Mutations at the interface of a nanobody and a GGDEF domain protein

The target was a GGDEF domain-containing protein from Liquorilactobacillus nagelii, possibly a single domain of it. The site was a helical surface and an adjoining loop near the C-terminus, and the binder was a nanobody (VHH).

Target sequence: MMIDLDNFKRVNDQFGHLEGNHLLQAFAKKLRLYFEVRYHEKVRVFRFGGEEFCIVLKGVTIDDAYATIWEFEELLKKEDYLTTGGQSVVISFSGGIARADPENNIHEAIRNADAAVYLAKSNGRAQIICPDCSID

Starting nanobody: EVQLVESGGGLVQPGGSLRLSCTASGMTGDLLVMGWYRQAPGNQRELAATIFGNGATYYADSVKGRFTISRDKNTVYLQMNSLKPEDTAVYYCHLLIRDDGGQRLDYWGQGTQVTVSS

The two are predicted to dock like this:
């Protein structure tokens, strides 16, 4: 699963790069906690780039993964990020889910999940693209 | 130079069917997705259906169960059944590739009009 924070450049432009880094750390902590409590050793969460995160789930269905990230998105809507100066910032993300072949073709899965994030951003951001998911 | 050639649009009555096709030529690099966006008058362009390089498919809720996307090599097809007046839009073929340098590049067709009217 790939996710990318929406409009992160705007946070850097408005509050500076130090505040942007604090936001990334706070987001990463929430993300790791939410997934690791649920999946334990089945999940690994990586910072893939500046504002991009990769979540690898083993032994989890694509529909369960979709349900979990959707629940996390709902949780994120309830709590704004507070800057060090006490200002409230709304955070959203765009996501893409791809199933990895049991034969371990991780490169193709990452490529497809990344393409799904691109489509989510192109379709208006703040959404999850999950090809072949049965849950709407 | 990448080129997208669309065909298959037109006028149809409600409940009817149309099949769109789009052929990509001049591609270099890896195909990531091919698909269709649509834009009704006064609205923003929206993703309708897409197919990934591995064959996985995605459909917008508004078309799910009525539209079927498929791909044969560099040609993508959109079978549109049980058409409704709400499906009236310009349909744009979309191609996303990854070039040799790892950069994502997207390309758009010129658009084909689909009109569903009694």
């Amino acid at each position: 699963m790939m996710i990318d924070l929406d409009n992160f450049k705007r946070v850097n432009d408005q509050f500076g790069h130090l505040e942007g880094n604090h936001l990334l750390q706070a987001f990463a902590k929430k993300l790791r906690l939410y997934f690791e409590v649920r999946y334990h050793e089945k999940v690994r969460v990586f910072r893939f780039g500046g504002e991009e995160f990769c979540i690898v789930l083993k032994g989890v269905t694509i529909d369960d993964a979709y349900a979990t990230i959707w629940e996390f998105e709902e949780l994120l809507k309830k709590e704004d990020y507070l800057t060090t100066g006490g200002q409230s910032v709304v955070i959203s993300f765009s996501g893409g889910i791809a199933r990895a072949d049991p034969e371990n073709n991780i490169h193709e899965a990452i490529r497809n999940a990344d393409a799904a994030v691109y489509l989510a951003k192109s379709n208006g951001r703040a959404q999850i693209i999950c090809p072949d998911c049965s849950i709407d | 130079e990448v080129q997208l050639v669309e065909s298959g649009g037109g006028l149809v009555q409600p409940g009817g069917s149309l099949r769109l096709s789009c052929t990509a030529s001049g591609m270099t690099g890896d195909l990531l997705v091919m698909g269709w966006y649509r834009q009704a008058p006064g609205n923003q362009r929206e993703l309708a259906a897409t197919i990934f390089g591995n064959g996985a498919t995605y459909y917008a809720d508004s078309v799910k169960g009525r539209f079927t996307i498929s791909r044969d090599k560099n040609t993508v097809y959109l079978q549109m059944n049980s058409l409704k007046p709400e499906d009236t839009a310009v349909y744009y073929c979309h191609l996303l590739i990854r070039d040799d340098g790892g950069q994502r590049l997207d390309y758009w067709g010129q658009g084909t009009q689909v009109t569903v009217s009694s």

The complexes described here were modeled, and every outcome was a prediction drawn from them rather than a measurement. Residues are numbered sequentially along each chain, not by an antibody scheme. Mutated residues always belong to the nanobody, and the partners they touch to the target.

The target's helical surface offered nonpolar Ala115, Ala116 and Leu119, bordered by Arg111, Asn112, Asp114, Tyr118 and Asn123, while its loop supplied Ile129, Pro131 and Asp132. The nanobody's CDR1 and CDR3 lay against the helix, and CDR2 spanned helix and loop. Each candidate was made from and compared with the incumbent, the best design up to that point.

Candidate 1 changed Thr50 to Arg and Arg104 to Ser. Thr50 had rested on Leu119, while Arg104 had formed a salt bridge with Asp114 and lain against Tyr118. The candidate ranked far worse, and no reliable complex emerged. Placing a charge beside a leucine and removing a salt bridge were both plausible causes.

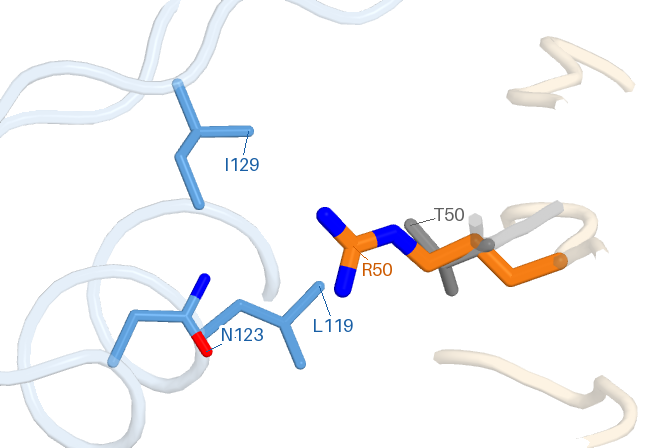
Thr50 to Arg near target Leu119, Asn123 and Ile129, with the old side chain in gray, the new one in orange and target residues in blue. Each close-up shows one of several predicted models, with close polar atoms joined by dashes; the description keeps to bonds found in a majority of the models.

Candidate 2 changed Phe52 to Trp and Gly53 to Ala in CDR2. Phe52 had contacted Asn112, Ala115, Ala116, Leu119 and Pro131, whereas Gly53 had only grazed Asn112. Predicted binding was stronger, and this design became the incumbent. Trp52 gave up Ala115 but reached Ile129 and hydrogen bonded to the backbone of Asn112, while nanobody Leu47 lost contact with Leu119. Ala53 had no consistent partner. The indole, larger than a phenyl ring and carrying an NH donor, probably suited the space between helix and loop, although the two mutations were not separated.

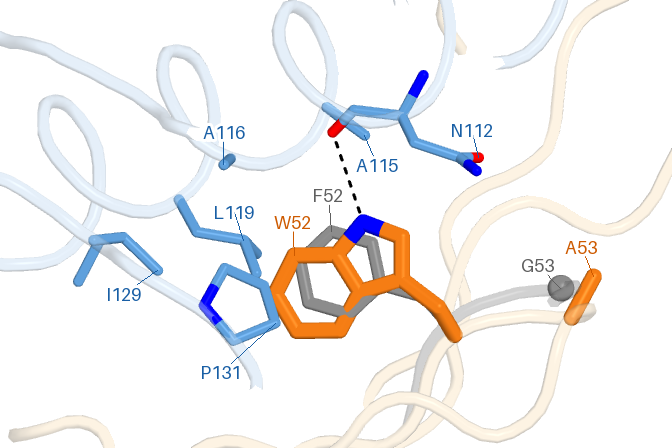
Phe52 to Trp and Gly53 to Ala, with target Asn112, Ala116, Leu119, Ile129 and Pro131.

Candidate 3 changed Trp52 to Tyr and Ala56 to Gly. Trp52 had bridged helix and loop, and Ala56 had brushed Pro131 and Asp132. The pair was predicted to be strongly deleterious, leaving the nanobody's placement uncertain. Tyrosine may have failed to reproduce the indole's shape and hydrogen bond, and glycine may have loosened CDR2.

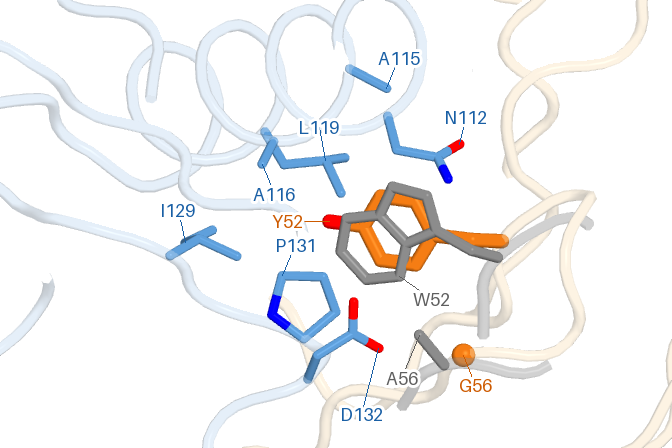
Trp52 to Tyr and Ala56 to Gly, with target Asn112, Leu119, Pro131 and Asp132.

Candidate 4 changed Thr57 to Trp and Tyr58 to Leu. In this stretch of CDR2, Thr57 had bonded to Asp132 through backbone hydrogen bonds, and Tyr58 had covered Ile129. The candidate ranked worse. Both new residues kept those contacts, and nanobody Arg104 gained a hydrogen bond to the Asp114 backbone, but framework Leu47 lost its packing and hydrogen bond with Asn123. The cost may therefore have come from a shift elsewhere in the interface.

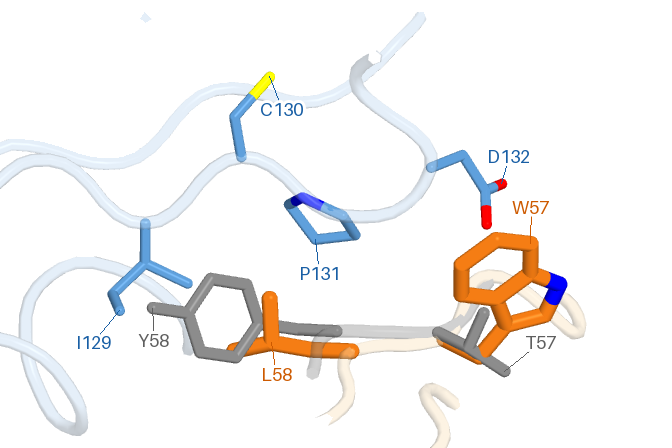
Thr57 to Trp and Tyr58 to Leu beside the target loop from Ile129 to Asp132.

Candidate 5 changed Leu32 to Glu and Trp52 to Val. Leu32, in CDR1, had made marginal contact with Ala115, while Trp52 had extended from Asn112 to Pro131. Predicted binding was much weaker, with no dependable arrangement of the chains. Valine lacks the reach and the side-chain donor of tryptophan, and glutamate may have been poorly accommodated beside a nonpolar patch.

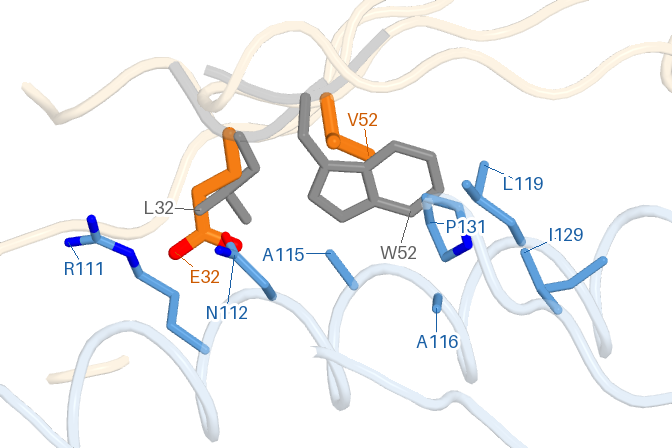
Trp52 to Val and Leu32 to Glu, with target Asn112, Ala115, Leu119 and Pro131.

Candidate 6 changed Leu96 to Tyr and Arg104 to Tyr in CDR3. Leu96 had nestled against Ala115 and Tyr118, and Arg104 had engaged Asp114 and Tyr118. It ranked far worse and could not be placed reliably. A ring at position 96 may have crowded the helix, while a neutral residue at 104 could not maintain the salt bridge.

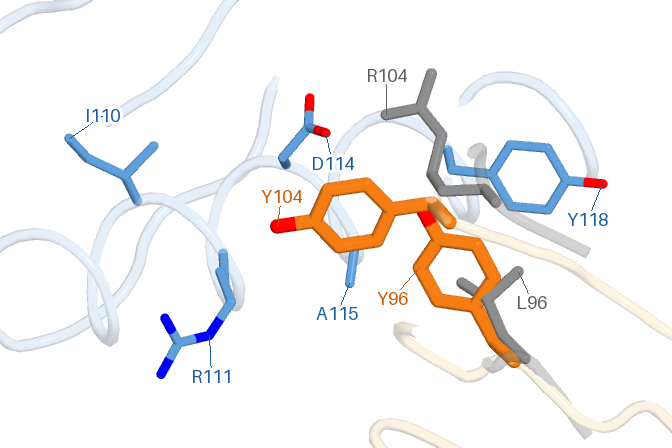
Leu96 to Tyr and Arg104 to Tyr, with target Asp114, Ala115 and Tyr118.

Candidate 7 changed Thr50 to Phe and Asn54 to Arg. Thr50 had touched Leu119, and Asn54, also in CDR2, had just reached Glu108 and Asn112. The combination was predicted to be deleterious. Yet Phe50 stayed on Leu119, and Arg54 formed salt bridges with target Asp101 and Glu108 and a hydrogen bond to the backbone of target Arg99. Framework Tyr37 also gained contacts with Leu119 and Asn123. These additions did not explain the decline, though exposed salt bridges often contribute little.

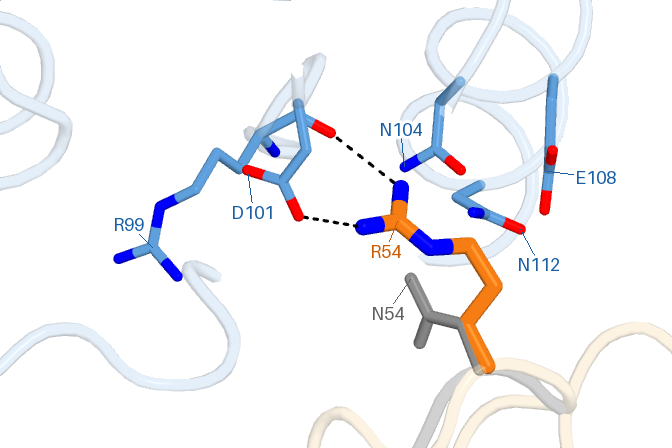
Asn54 to Arg, with target Arg99, Asp101, Glu108 and Asn112.

Candidate 8 changed Ala56 to Thr and Arg104 to Phe. Ala56 had skimmed Pro131 and Asp132, and Arg104 had paired with Asp114 while leaning on Tyr118. Predicted binding was far weaker, and the model gave no trustworthy contacts. Loss of the positive charge was a likely contributor, though the branched threonine could also have disturbed CDR2.

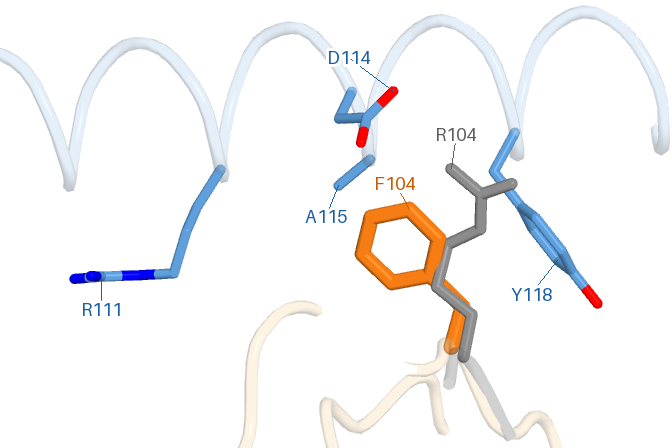
Arg104 to Phe, with target Arg111, Asp114, Ala115 and Tyr118.

Candidate 9 changed Thr50 to Leu and Tyr58 to Ile, replacing residues that had touched Leu119 and Ile129, respectively. The pair was predicted to be roughly neutral, and the incumbent was retained. Leu50 only grazed Leu119, while Ile58 still met Ile129. Elsewhere in the nanobody, Leu32 gained contact with Arg111, and Tyr37 replaced Leu47 as the partner of Asn123. Gains and losses apparently balanced.

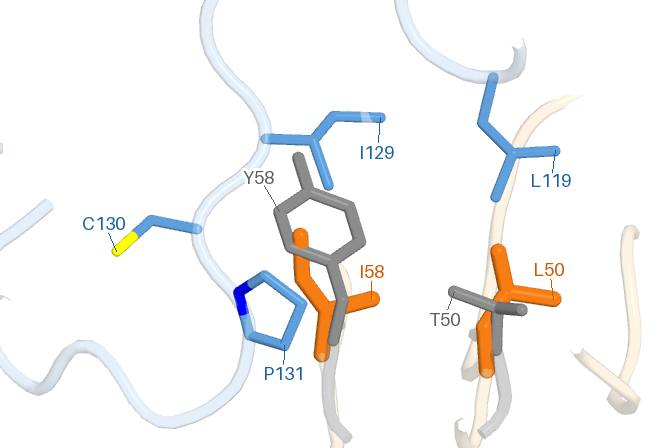
Tyr58 to Ile and Thr50 to Leu, with target Leu119, Ile129 and Pro131.

Candidate 10 changed Leu32 to Ser and Leu96 to Phe. Leu32 had lightly touched Ala115, and Leu96 had sat against both Ala115 and Tyr118. The design ranked far worse, without a well-defined complex. As with tyrosine, a rigid ring at position 96 may have fitted poorly, and serine also removed nonpolar surface nearby.

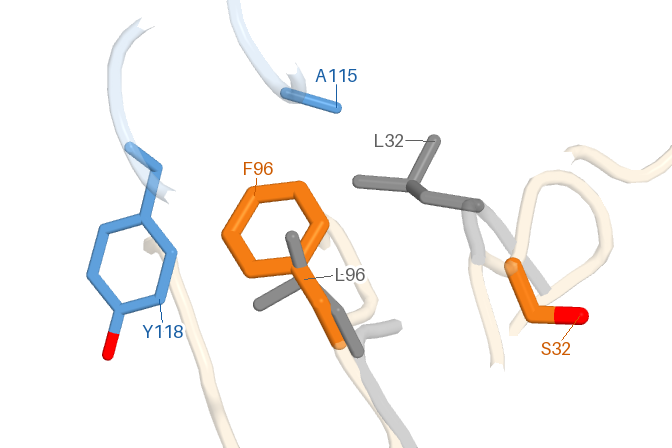
Leu96 to Phe and Leu32 to Ser, with target Ala115 and Tyr118.

Candidate 11 changed Val33 to Arg and Leu96 to Tyr. Val33, in CDR1, had contacted Leu119, next to the patch of Ala115 and Tyr118 covered by Leu96. The mutations were predicted to be strongly deleterious, and the binding orientation was unresolved. Both put larger, more polar side chains where compact aliphatic ones had met the helix, which probably obstructed close approach.

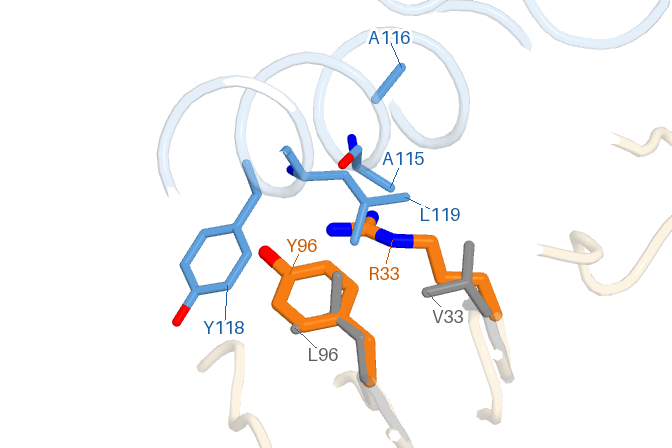
Val33 to Arg and Leu96 to Tyr, superimposed on the earlier design's pose, with target Ala115, Ala116, Tyr118 and Leu119.

Candidate 12 changed Thr57 to Tyr and Arg98 to Tyr. Thr57 had held Asp132 through backbone hydrogen bonds, and Arg98, in CDR3, had formed a salt bridge with Asp114. Predicted binding was weaker. Tyr57 lost those bonds and merely brushed Pro131, while Tyr98 lay against Arg111 and hydrogen bonded to its backbone and to Asp114. Nanobody Trp52 gained Ala115 but lost Ile129 and its bond to Asn112, and Val33 left target Leu119. The new CDR3 contacts apparently did not make up for a looser fit around CDR2.

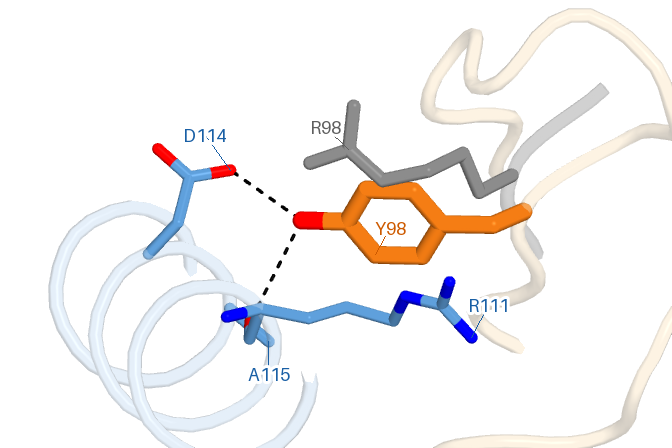
Arg98 to Tyr, with target Arg111, Asp114 and Ala115.

Candidate 13 changed Val33 to Pro and Thr50 to Ile, at two positions that had both rested on Leu119. It ranked far worse and yielded no credible binding geometry. Proline, which lacks a backbone NH, may have distorted the end of CDR1, although a penalty from isoleucine could not be excluded.

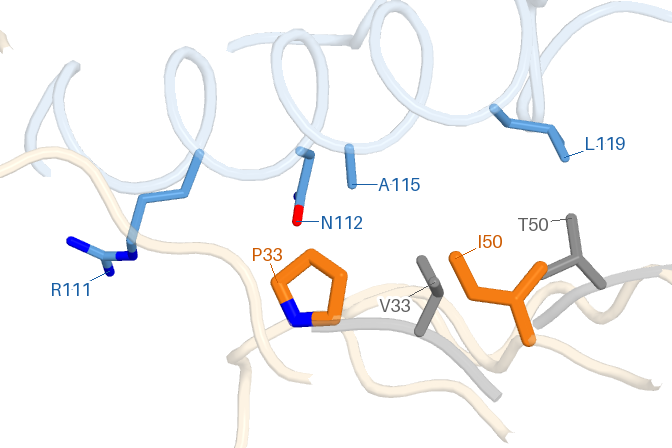
Val33 to Pro and Thr50 to Ile, with target Asn112, Ala115 and Leu119.

Candidate 14 changed Leu32 to Met and Leu96 to Gln. Leu32 had lain at the fringe of Ala115, and Leu96 had covered Ala115 and Tyr118. Predicted binding was much weaker, and the complex was too uncertain to interpret. Because methionine is a mild substitute for leucine, the polar amide facing a nonpolar patch seemed the likelier cause.

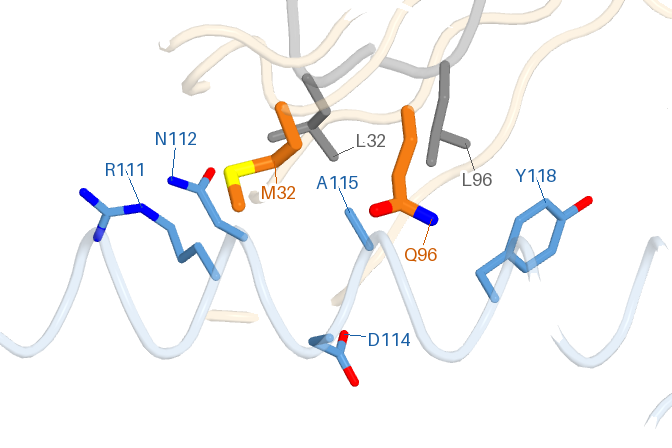
Leu96 to Gln and Leu32 to Met, with target Arg111, Ala115 and Tyr118.

Candidate 15 changed Leu96 to Phe and Arg104 to Lys. Both old residues had touched Tyr118, with Leu96 also on Ala115 and Arg104 paired with Asp114. The pair was predicted to be strongly deleterious, with no reliable placement on the target. Lysine preserved the charge, so suspicion fell mainly on the ring at position 96.

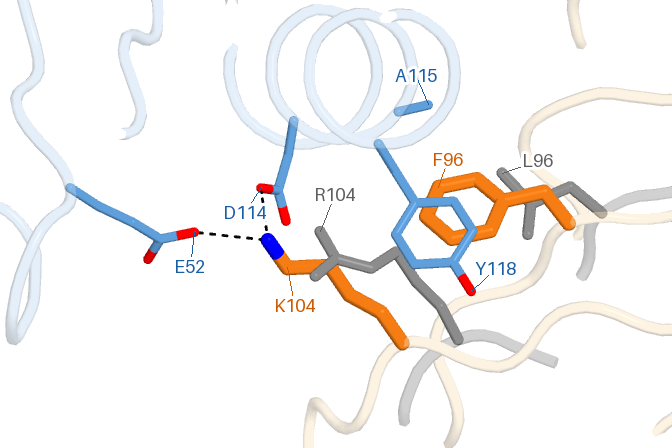
Arg104 to Lys and Leu96 to Phe, with target Asp114, Ala115 and Tyr118.

Candidate 16 changed Tyr58 to Trp and Arg104 to Lys. Tyr58 had lain on Ile129, and Arg104 had contacted Asp114 and Tyr118. The candidate ranked better and became the incumbent. Trp58 stayed on Ile129, and Lys104 kept both the salt bridge and the Tyr118 contact. In the framework, Tyr37 gained a hydrogen bond to target Ser122, and Leu47 returned to Leu119. The broader ring may have seated the nanobody more snugly, but neither mutation was tested alone. The result also reinforced Phe96 as the likely problem in candidate 15.

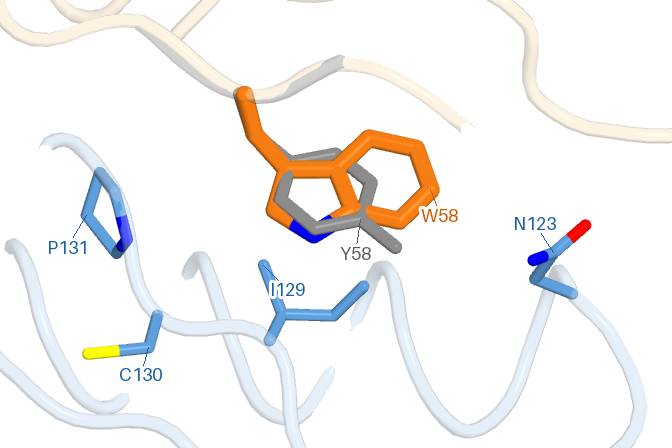
Tyr58 to Trp, with target Asn123, Ile129, Cys130 and Pro131.

Candidate 16 was the best design overall, carrying Phe52 to Trp, Gly53 to Ala, Tyr58 to Trp and Arg104 to Lys. It ranked better than the starting nanobody, and its interface was predicted with moderate confidence.

Final nanobody: EVQLVESGGGLVQPGGSLRLSCTASGMTGDLLVMGWYRQAPGNQRELAATIWANGATWYADSVKGRFTISRDKNTVYLQMNSLKPEDTAVYYCHLLIRDDGGQKLDYWGQGTQVTVSS

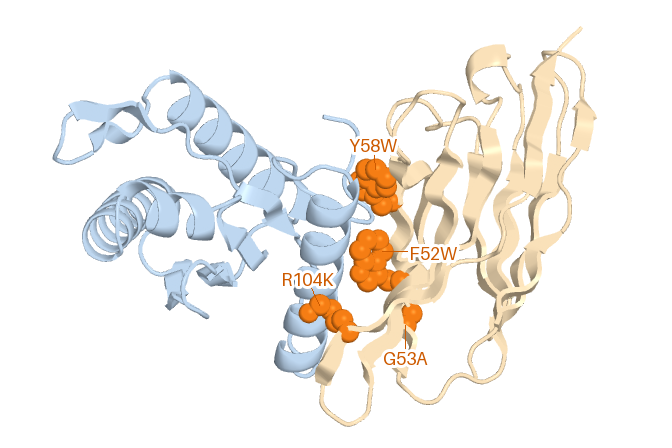
The whole final complex, with the target in pale blue, the nanobody in pale orange and side chains that differ from the start as orange spheres.

Although all mutations came in pairs, the predictions favored a recognizable binder. It had tryptophan at position 52 to span the target's helix and loop and bond to the Asn112 backbone, and a hydrophobic residue at 58, tryptophan in the best design, over Ile129. It kept leucine at 96 against Ala115 and Tyr118, a positive side chain at 104 for Asp114, compact Val33 and Thr50 on Leu119, and Thr57 with its backbone paired to Asp132. Nanobody Tyr37, Leu47 and Asp106 added hydrogen bonds to target Ser122, Asn123 and Tyr118, respectively. The predictions disfavored designs with aromatic or polar residues at 96, uncharged residues at 104, tyrosine or valine at 52, arginine or proline at 33, or large rings at 57, and extra salt bridges at the rim were no guarantee of a better rank.